Mutations in a minibinder designed against a Spongiibacter metal-binding protein

The target was a metal-binding protein from Spongiibacter, possibly a single domain of it. Its site consisted mainly of loops and neighbouring strands, with prolines and other nonpolar residues lying among charged side chains.

Target sequence: MTRLPRFLVALLCLWAANTSLAETTSMTVYKSPTCGCCTAWAEHINRAGVATELHNRQDMHTIKTQLGIPNELQSCHTGTIDGYVFEGHVPAATIERFLAAPPEGAYGLSVPGMPIGSPGMEMGERLDPYAVILLSKDGQHRVYERITELQP

Starting minibinder, 71 residues: DEYEELYRQVMEQARKHLPPEIVAEIERMYNEALENLWIRKQVDEDGNPYFLVIMEKDGRLQVVLIPIDPQ

Computed backbone of the complex, before any changes:
């Protein structure tokens, strides 16, 4: 009398083990309590499908120092997601492209200051062209993207 | 236009505060490579105004902060 092997039971167990829920990562946004353009930027990020968590802070200097953001490349707010820094009014589309293929040695992006027409700084159709700066661990910061059009 | 006026204000302060070779570099960029020159009037955390000047040449970034003298 030959017995059938029970390998069919093992196959059924493998099917049950393959379901998992994807985790959603949100951007943490540090800002002063009264920054209206910082909140408007966070809404722009939300419209692009990225959740944000806003944290009001009294000492933005300490946060920027700990994240290694050069003084000359600073803005009003600081975003973090996936271990990368996004300083200031960086367009959501630019963030998405950066996260999809981060350049070697990069730790983030910066839009220094508050350029008119950048996300969260809209004044009708007005745009002052600006640069998005690549923050590099070797200190060789460079232009990542030139913005010459309003960003949706 | 507004960018030309901003440039004129920048150069006024730059001549007061910066070495002549840096002033000449900003001027050359404005005349010859405007697409690689970014100028902003900014305010620091203490409310003090300054000019931010960003220049790109040969893939290298040069950033200059220029004080704005009080009136």
């Amino acid at each position: 009398m030959t017995r059938l092997p029970r390998f069919l039971v093992a196959l059924l167990c493998l099917w049950a083990a393959n379901t998992s829920l994807a985790e959603t990562t949100s951007m943490t946004v540090y800002k002063s309590p009264t920054c209206g353009c910082c909140t408007a930027w966070a809404e722009h990020i939300n419209r692009a499908g990225v959740a944000t968590e806003l944290h009001n802070r009294q000492d933005m200097h300490t946060i920027k120092t700990q994240l290694g953001i050069p003084n000359e490349l600073q803005s009003c707010h600081t975003g973090t997601i996936d271990g990368y820094v996004f300083e200031g009014h960086v367009p959501a589309a630019t963030i998405e492209r950066f996260l999809a293929a981060p350049p070697e040695g990069a730790y983030g992006l910066s839009v220094p200051g508050m350029p008119i027409g950048s996300p969260g700084m809209e004044m009708g159709e007005r745009l002052d062209p600006y640069a998005v700066i690549l923050l590099s661990k070797d200190g060789q910061h460079r232009v990542y993207e030139r913005i010459t059009e309003l960003q949706p | 236009d507004e960018y030309e006026e901003l440039y004129r204000q920048v150069m006024e302060q730059a001549r007061k505060h910066l070495p002549p070779e840096i002033v000449a570099e900003i001027e050359r960029m404005y005349n010859e490579a405007l697409e690689n020159l970014w100028i902003r009037k900014q305010v620091d955390e203490d409310g003090n105004p300054y000019f931010l000047v960003i220049m790109e040449k040969d893939g290298r970034l040069q950033v200059v902060l220029i004080p704005i003298d009080p009136q």

The binder faced this site chiefly through three strands, with further contacts from a loop and its first helix. Each mutant was made from, and compared with, the best design at that point, called the reference. All structures and effects were computed, and none was measured in an experiment.

The first mutant changed Y to F at position 30, in the binder's second helix, where the tyrosine had no steady contact with the target. The modelled interaction got weaker, and the binder could not be placed with confidence. The mutation removed only a hydroxyl group, and the interface contacts did not explain its effect.

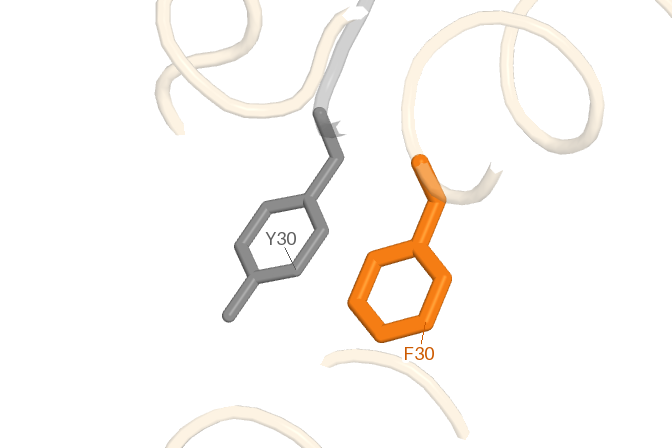
Y to F at binder position 30, with the old side chain gray and the new one orange; target residues, blue in close-ups, were too distant to be drawn. Here and below, any dashes link polar atoms that lie close in one sampled model; the description keeps to bonds found in a majority of the models.

Two strand mutations came together, Q to R at position 42 and L to D at position 61. Q42 had rested against target G113 and hydrogen-bonded to the backbone of M114, while L61 had packed against target I133, H141 and R142. The pair weakened the modelled interaction and left no reliable pose. Either a disrupted hydrogen bond or the loss of leucine's nonpolar packing could have been responsible.

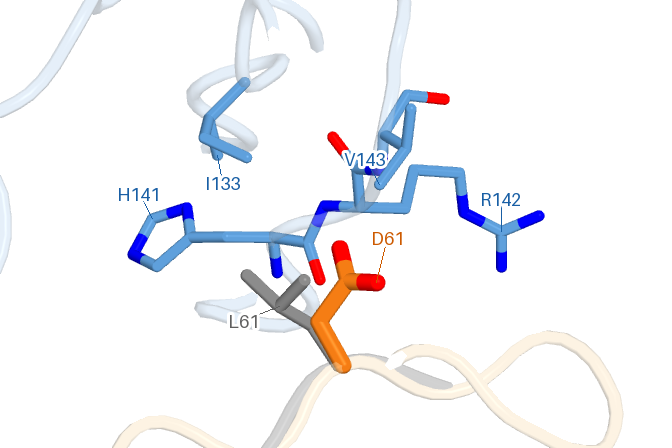
L to D at position 61, laid onto the reference pose, with target I133, H141, R142 and V143.

In the binder's second strand, I to Q at position 54 was combined with E to V at position 56. I54 had touched target P112, and E56 had lain against target V143 while forming a salt bridge with R146. The result was a weaker modelled interaction, with an uncertain binding geometry. The mutations made a nonpolar contact polar and removed a charge partner, but these likely costs could not be separated.

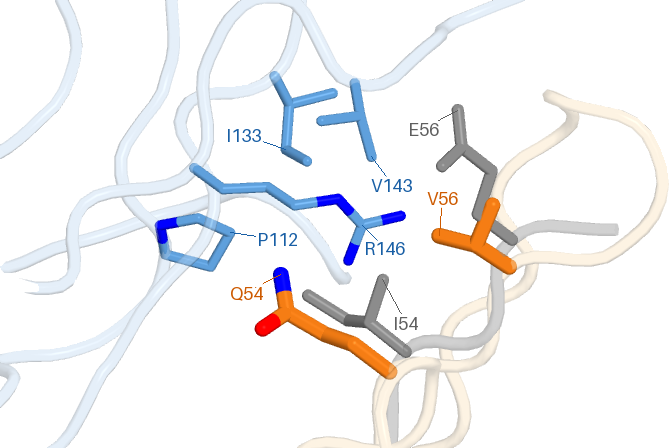
I to Q at position 54 and E to V at position 56, with target P112, I133, V143 and R146.

The mutation of R to L at position 60, in the third strand, replaced a side chain that only grazed target Q140. The modelled interaction became weaker, and no dependable pose emerged. A polar residue may have suited this peripheral position better, although so light a contact offered little explanation.

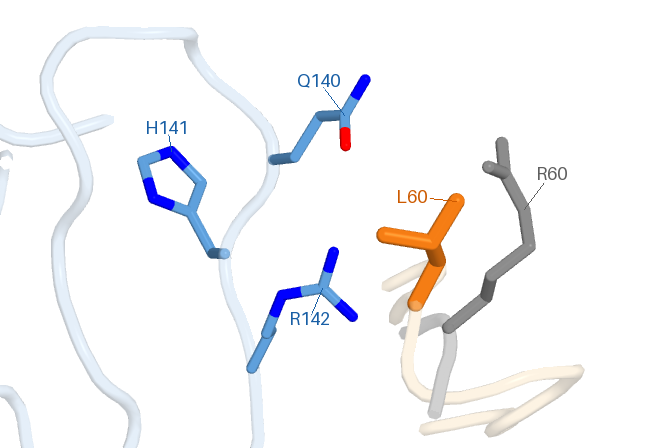
R to L at position 60, with target Q140, H141 and R142.

Further along that strand, V to H at position 63 replaced a valine that sat against target E72. This mutant had a weaker modelled interaction than the reference, and its placement was unresolved. Valine is compact and favors strands, so the larger, more polar ring may have fitted less well.

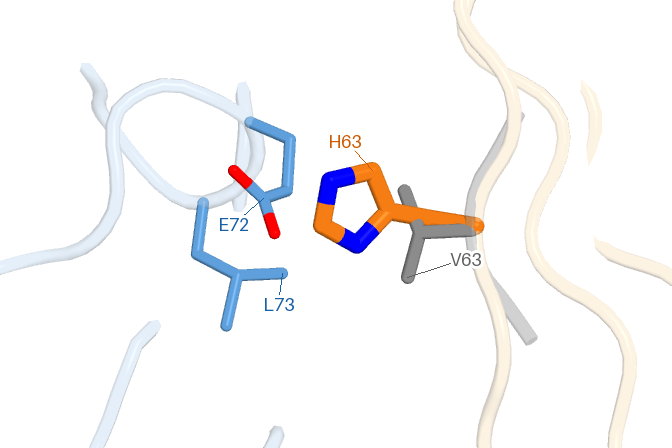
V to H at position 63, laid onto the reference pose, with target E72 and L73.

In the loop before the binder's first strand, N to D at position 36 altered a residue that hydrogen-bonded to target R146. The modelled interaction got much stronger, and this mutant became the reference. D36 formed a salt bridge with R146. Elsewhere, binder E56 gained a hydrogen bond to the backbone of target V143, and binder R40 lost one to the backbone of target D128. Aspartate has nearly the shape of asparagine, so the gain probably came from placing a negative charge beside the arginine without adding bulk.

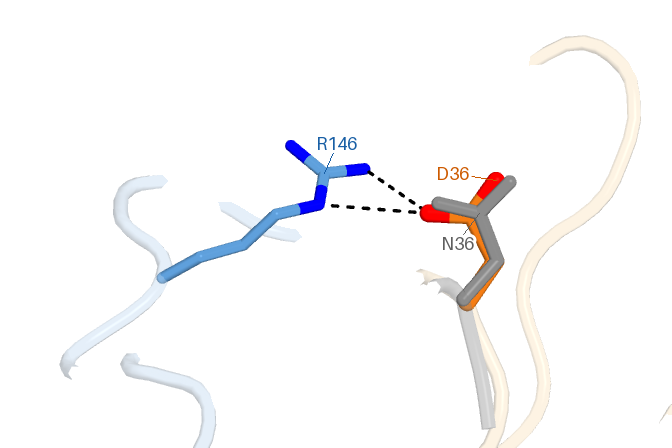
N to D at position 36, with target R146.

With D36 in place, E to H at position 2 was paired with Q to R at position 42. E2, in the first helix, had formed a salt bridge with target R126, and Q42 had contacted target G113 and the M114 backbone. A far weaker modelled interaction followed, without a trustworthy pose. Loss of the charge pair and crowding of the target loop by arginine were both plausible causes.

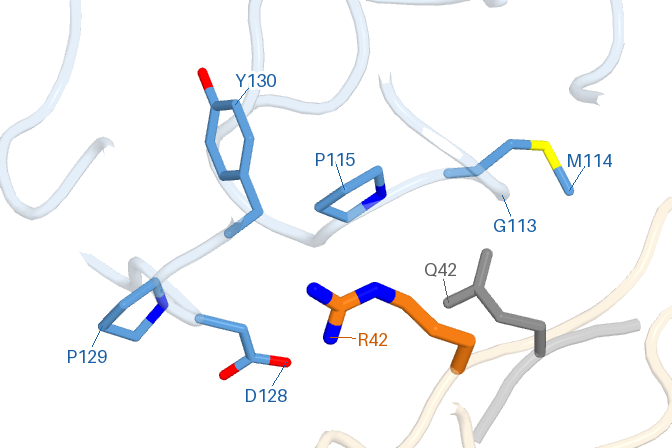
Q to R at position 42, with target G113, M114, P115, D128, P129 and Y130.

Another second-strand mutant carried L to D at position 52 and E to Y at position 56. L52 had packed against target P112, while E56 had held target R146 by a salt bridge and V143 by packing and a backbone hydrogen bond. The modelled interaction weakened sharply, and the complex could not be predicted reliably. A carboxylate probably suited the proline ring poorly, and tyrosine could not supply a charge for R146, though neither change was tested alone.

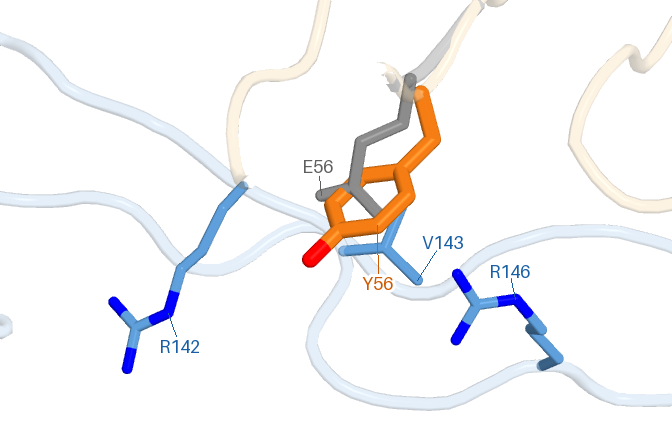
E to Y at position 56, laid onto the reference pose, with target R142, V143 and R146.

Adjacent residues were changed next, R to M at position 60 and L to E at position 61. R60 had brushed target Q140, and L61 had lain against target I133 and H141. Together the mutations made the modelled interaction much weaker, leaving the binder's position in doubt. An acid at position 61 may have been a poor partner for I133, but removing R60 had already proved unfavorable alone and could have contributed.

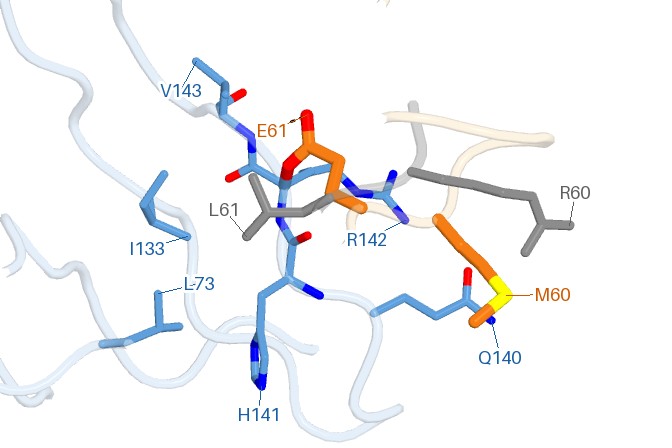
R to M at position 60 and L to E at position 61, with target L73, I133 and Q140 to V143.

In the first strand, R to N at position 40 shortened a side chain that rested on target P115. The modelled interaction became far stronger, and N40 joined D36 in the reference. The asparagine hydrogen-bonded to the backbone of target P129, and binder W38 gained packing against the same proline. A short, neutral amide probably matched the exposed loop backbone better than a long, flexible arginine, and may have let the tryptophan settle closer.

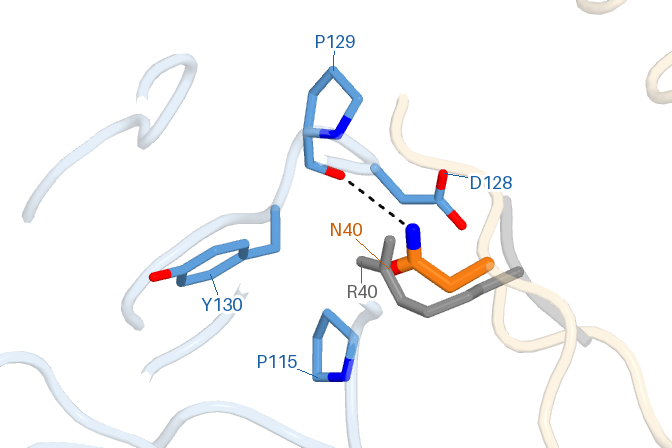
R to N at position 40, with target P115, D128, P129 and Y130.

The next mutant combined V to G at position 43 with L to V at position 65, in the first and third strands. V43 had scarcely reached target M114, and L65 had packed against target E72. The modelled interaction was essentially unchanged, so neither mutation was kept. G43 still skimmed M114, but V65 had no steady contact. Binder E2 and Y3 gained packing against the target, whereas binder N40 and Q42 lost backbone hydrogen bonds and V63 lost contact with target L73. These gains and losses may have cancelled.

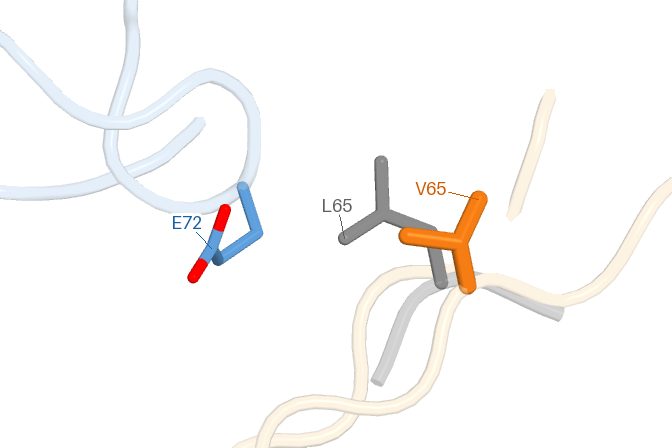
L to V at position 65, with target E72.

L to I at position 37 was then made together with E to D at position 56. L37, in the first strand, had no steady target contact, while E56 had engaged target V143 and R146. The modelled interaction got stronger, and both mutations entered the reference. I37 likewise made no steady contact, and D56 kept the salt bridge and V143 packing without the backbone hydrogen bond. Binder E2 gained packing against target R126, as did Y3 against target D128 and P129. Binder N40 now hydrogen-bonded to the target backbone at P112 and M114 instead of P129, and Q42 at Q74 instead of M114. The shorter acid may have allowed the binder to reseat, or isoleucine may have steadied its strand; neither could be credited alone.

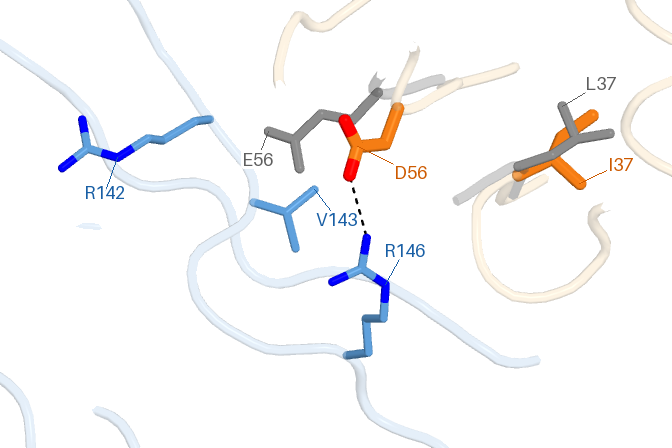
L to I at position 37 and E to D at position 56, with target R142, V143 and R146.

On this reference, V to R at position 63 replaced the valine lying against target E72. The modelled interaction was far weaker, and no convincing pose was found. Although arginine could in principle have paired with the glutamate, this result and the earlier histidine suggested that compact size mattered more here than complementary charge.

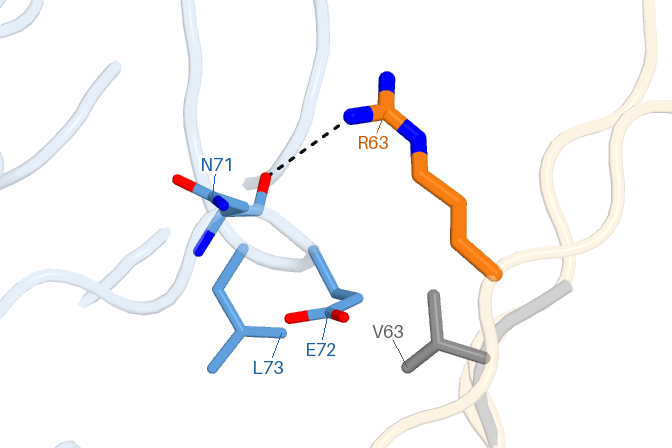
V to R at position 63, with target N71, E72 and L73.

The mutation of V to M at position 43 lengthened a side chain in marginal contact with target M114. It made no appreciable difference to the modelled interaction and was not retained. M43 packed against M114, and binder E45 gained contact with target H61. As with the mutant carrying glycine here, the position appeared tolerant, and extra contact brought no evident benefit.

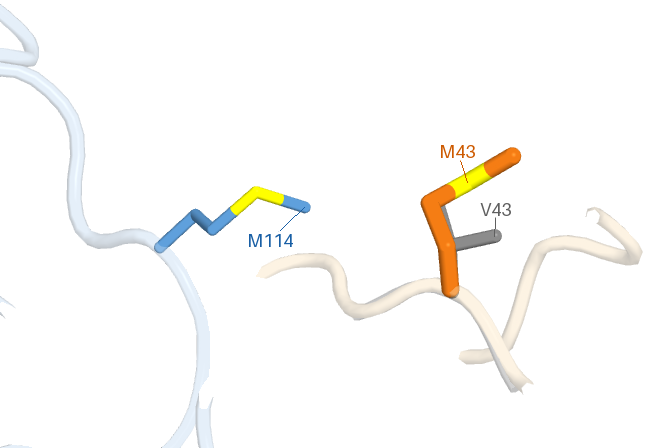
V to M at position 43, with target M114.

L to W at position 61 replaced the leucine that contacted target I133, H141 and R142. This greatly weakened the modelled interaction, and the binder could not be confidently positioned. Tryptophan is also largely nonpolar, so its bulk or shape was the likely problem. Taken with the acidic variants, it suggested a preference for a nonpolar side chain of moderate size.

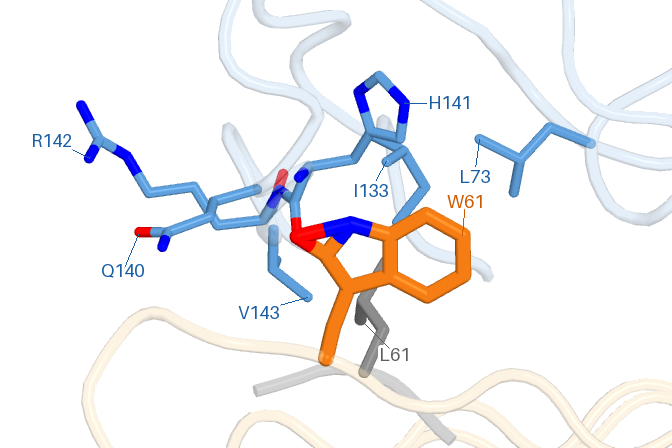
L to W at position 61, with target L73, I133 and Q140 to V143.

In the first helix, E to I at position 2 replaced the glutamate that packed against target R126 and formed a salt bridge with it. The modelled interaction got weaker. I2 only brushed target R126 and D128. Binder Y3 lost its packing against D128, and binder N40 lost its hydrogen bonds to the P112 and M114 backbones, although L61 gained contact with target L73. The salt bridge may therefore have helped to position the wider interface.

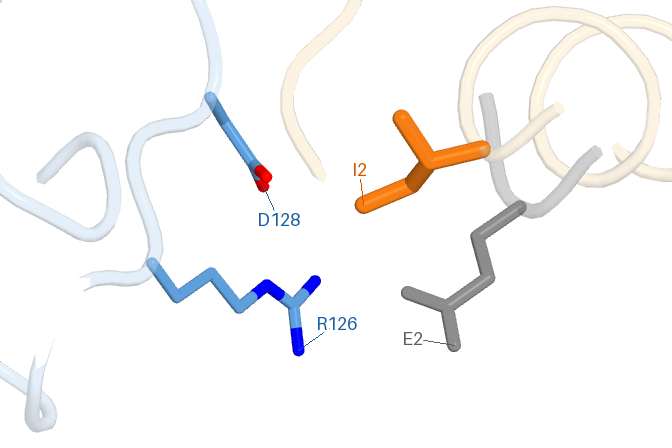
E to I at position 2, with the reference binder laid onto the mutant pose, beside target R126 and D128.

The best design overall carried N to D at position 36, L to I at position 37, R to N at position 40 and E to D at position 56. Its modelled interaction was far stronger than that of the starting design, and its interface was predicted with confidence.

Final sequence: DEYEELYRQVMEQARKHLPPEIVAEIERMYNEALEDIWINKQVDEDGNPYFLVIMDKDGRLQVVLIPIDPQ

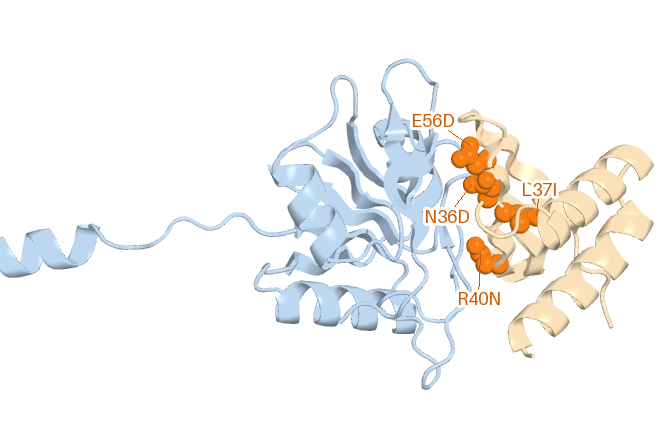
The whole final complex, with the target pale blue, the binder pale orange and the side chains that differ from the start as orange spheres.

The predictions favored short acids at binder positions 36 and 56, both paired with target R146, and a small neutral amide at position 40 to meet the target's loop backbone. The evidence was clearest for D36 and N40, each introduced alone. They also favored an acid at position 2, opposite target R126, a medium-sized nonpolar residue at position 61, against target I133, H141 and R142, and a compact one at position 63, against target E72. Binder W38 lay across target P129, Y130, A131, V143 and R146 but was never varied. Binder L52 and I54 covered target P112, and Q42 supplied a backbone hydrogen bond, although support for keeping these three came only from double mutants.

The predictions disfavored removing the acid at position 2, enlarging residue 61 or 63, and replacing R60 with a nonpolar residue or Y30 with phenylalanine. Less certainly, because the mutations came in pairs, they disfavored a neutral residue at position 56, arginine at position 42, and polar or charged side chains at the packing positions 52, 54 and 61.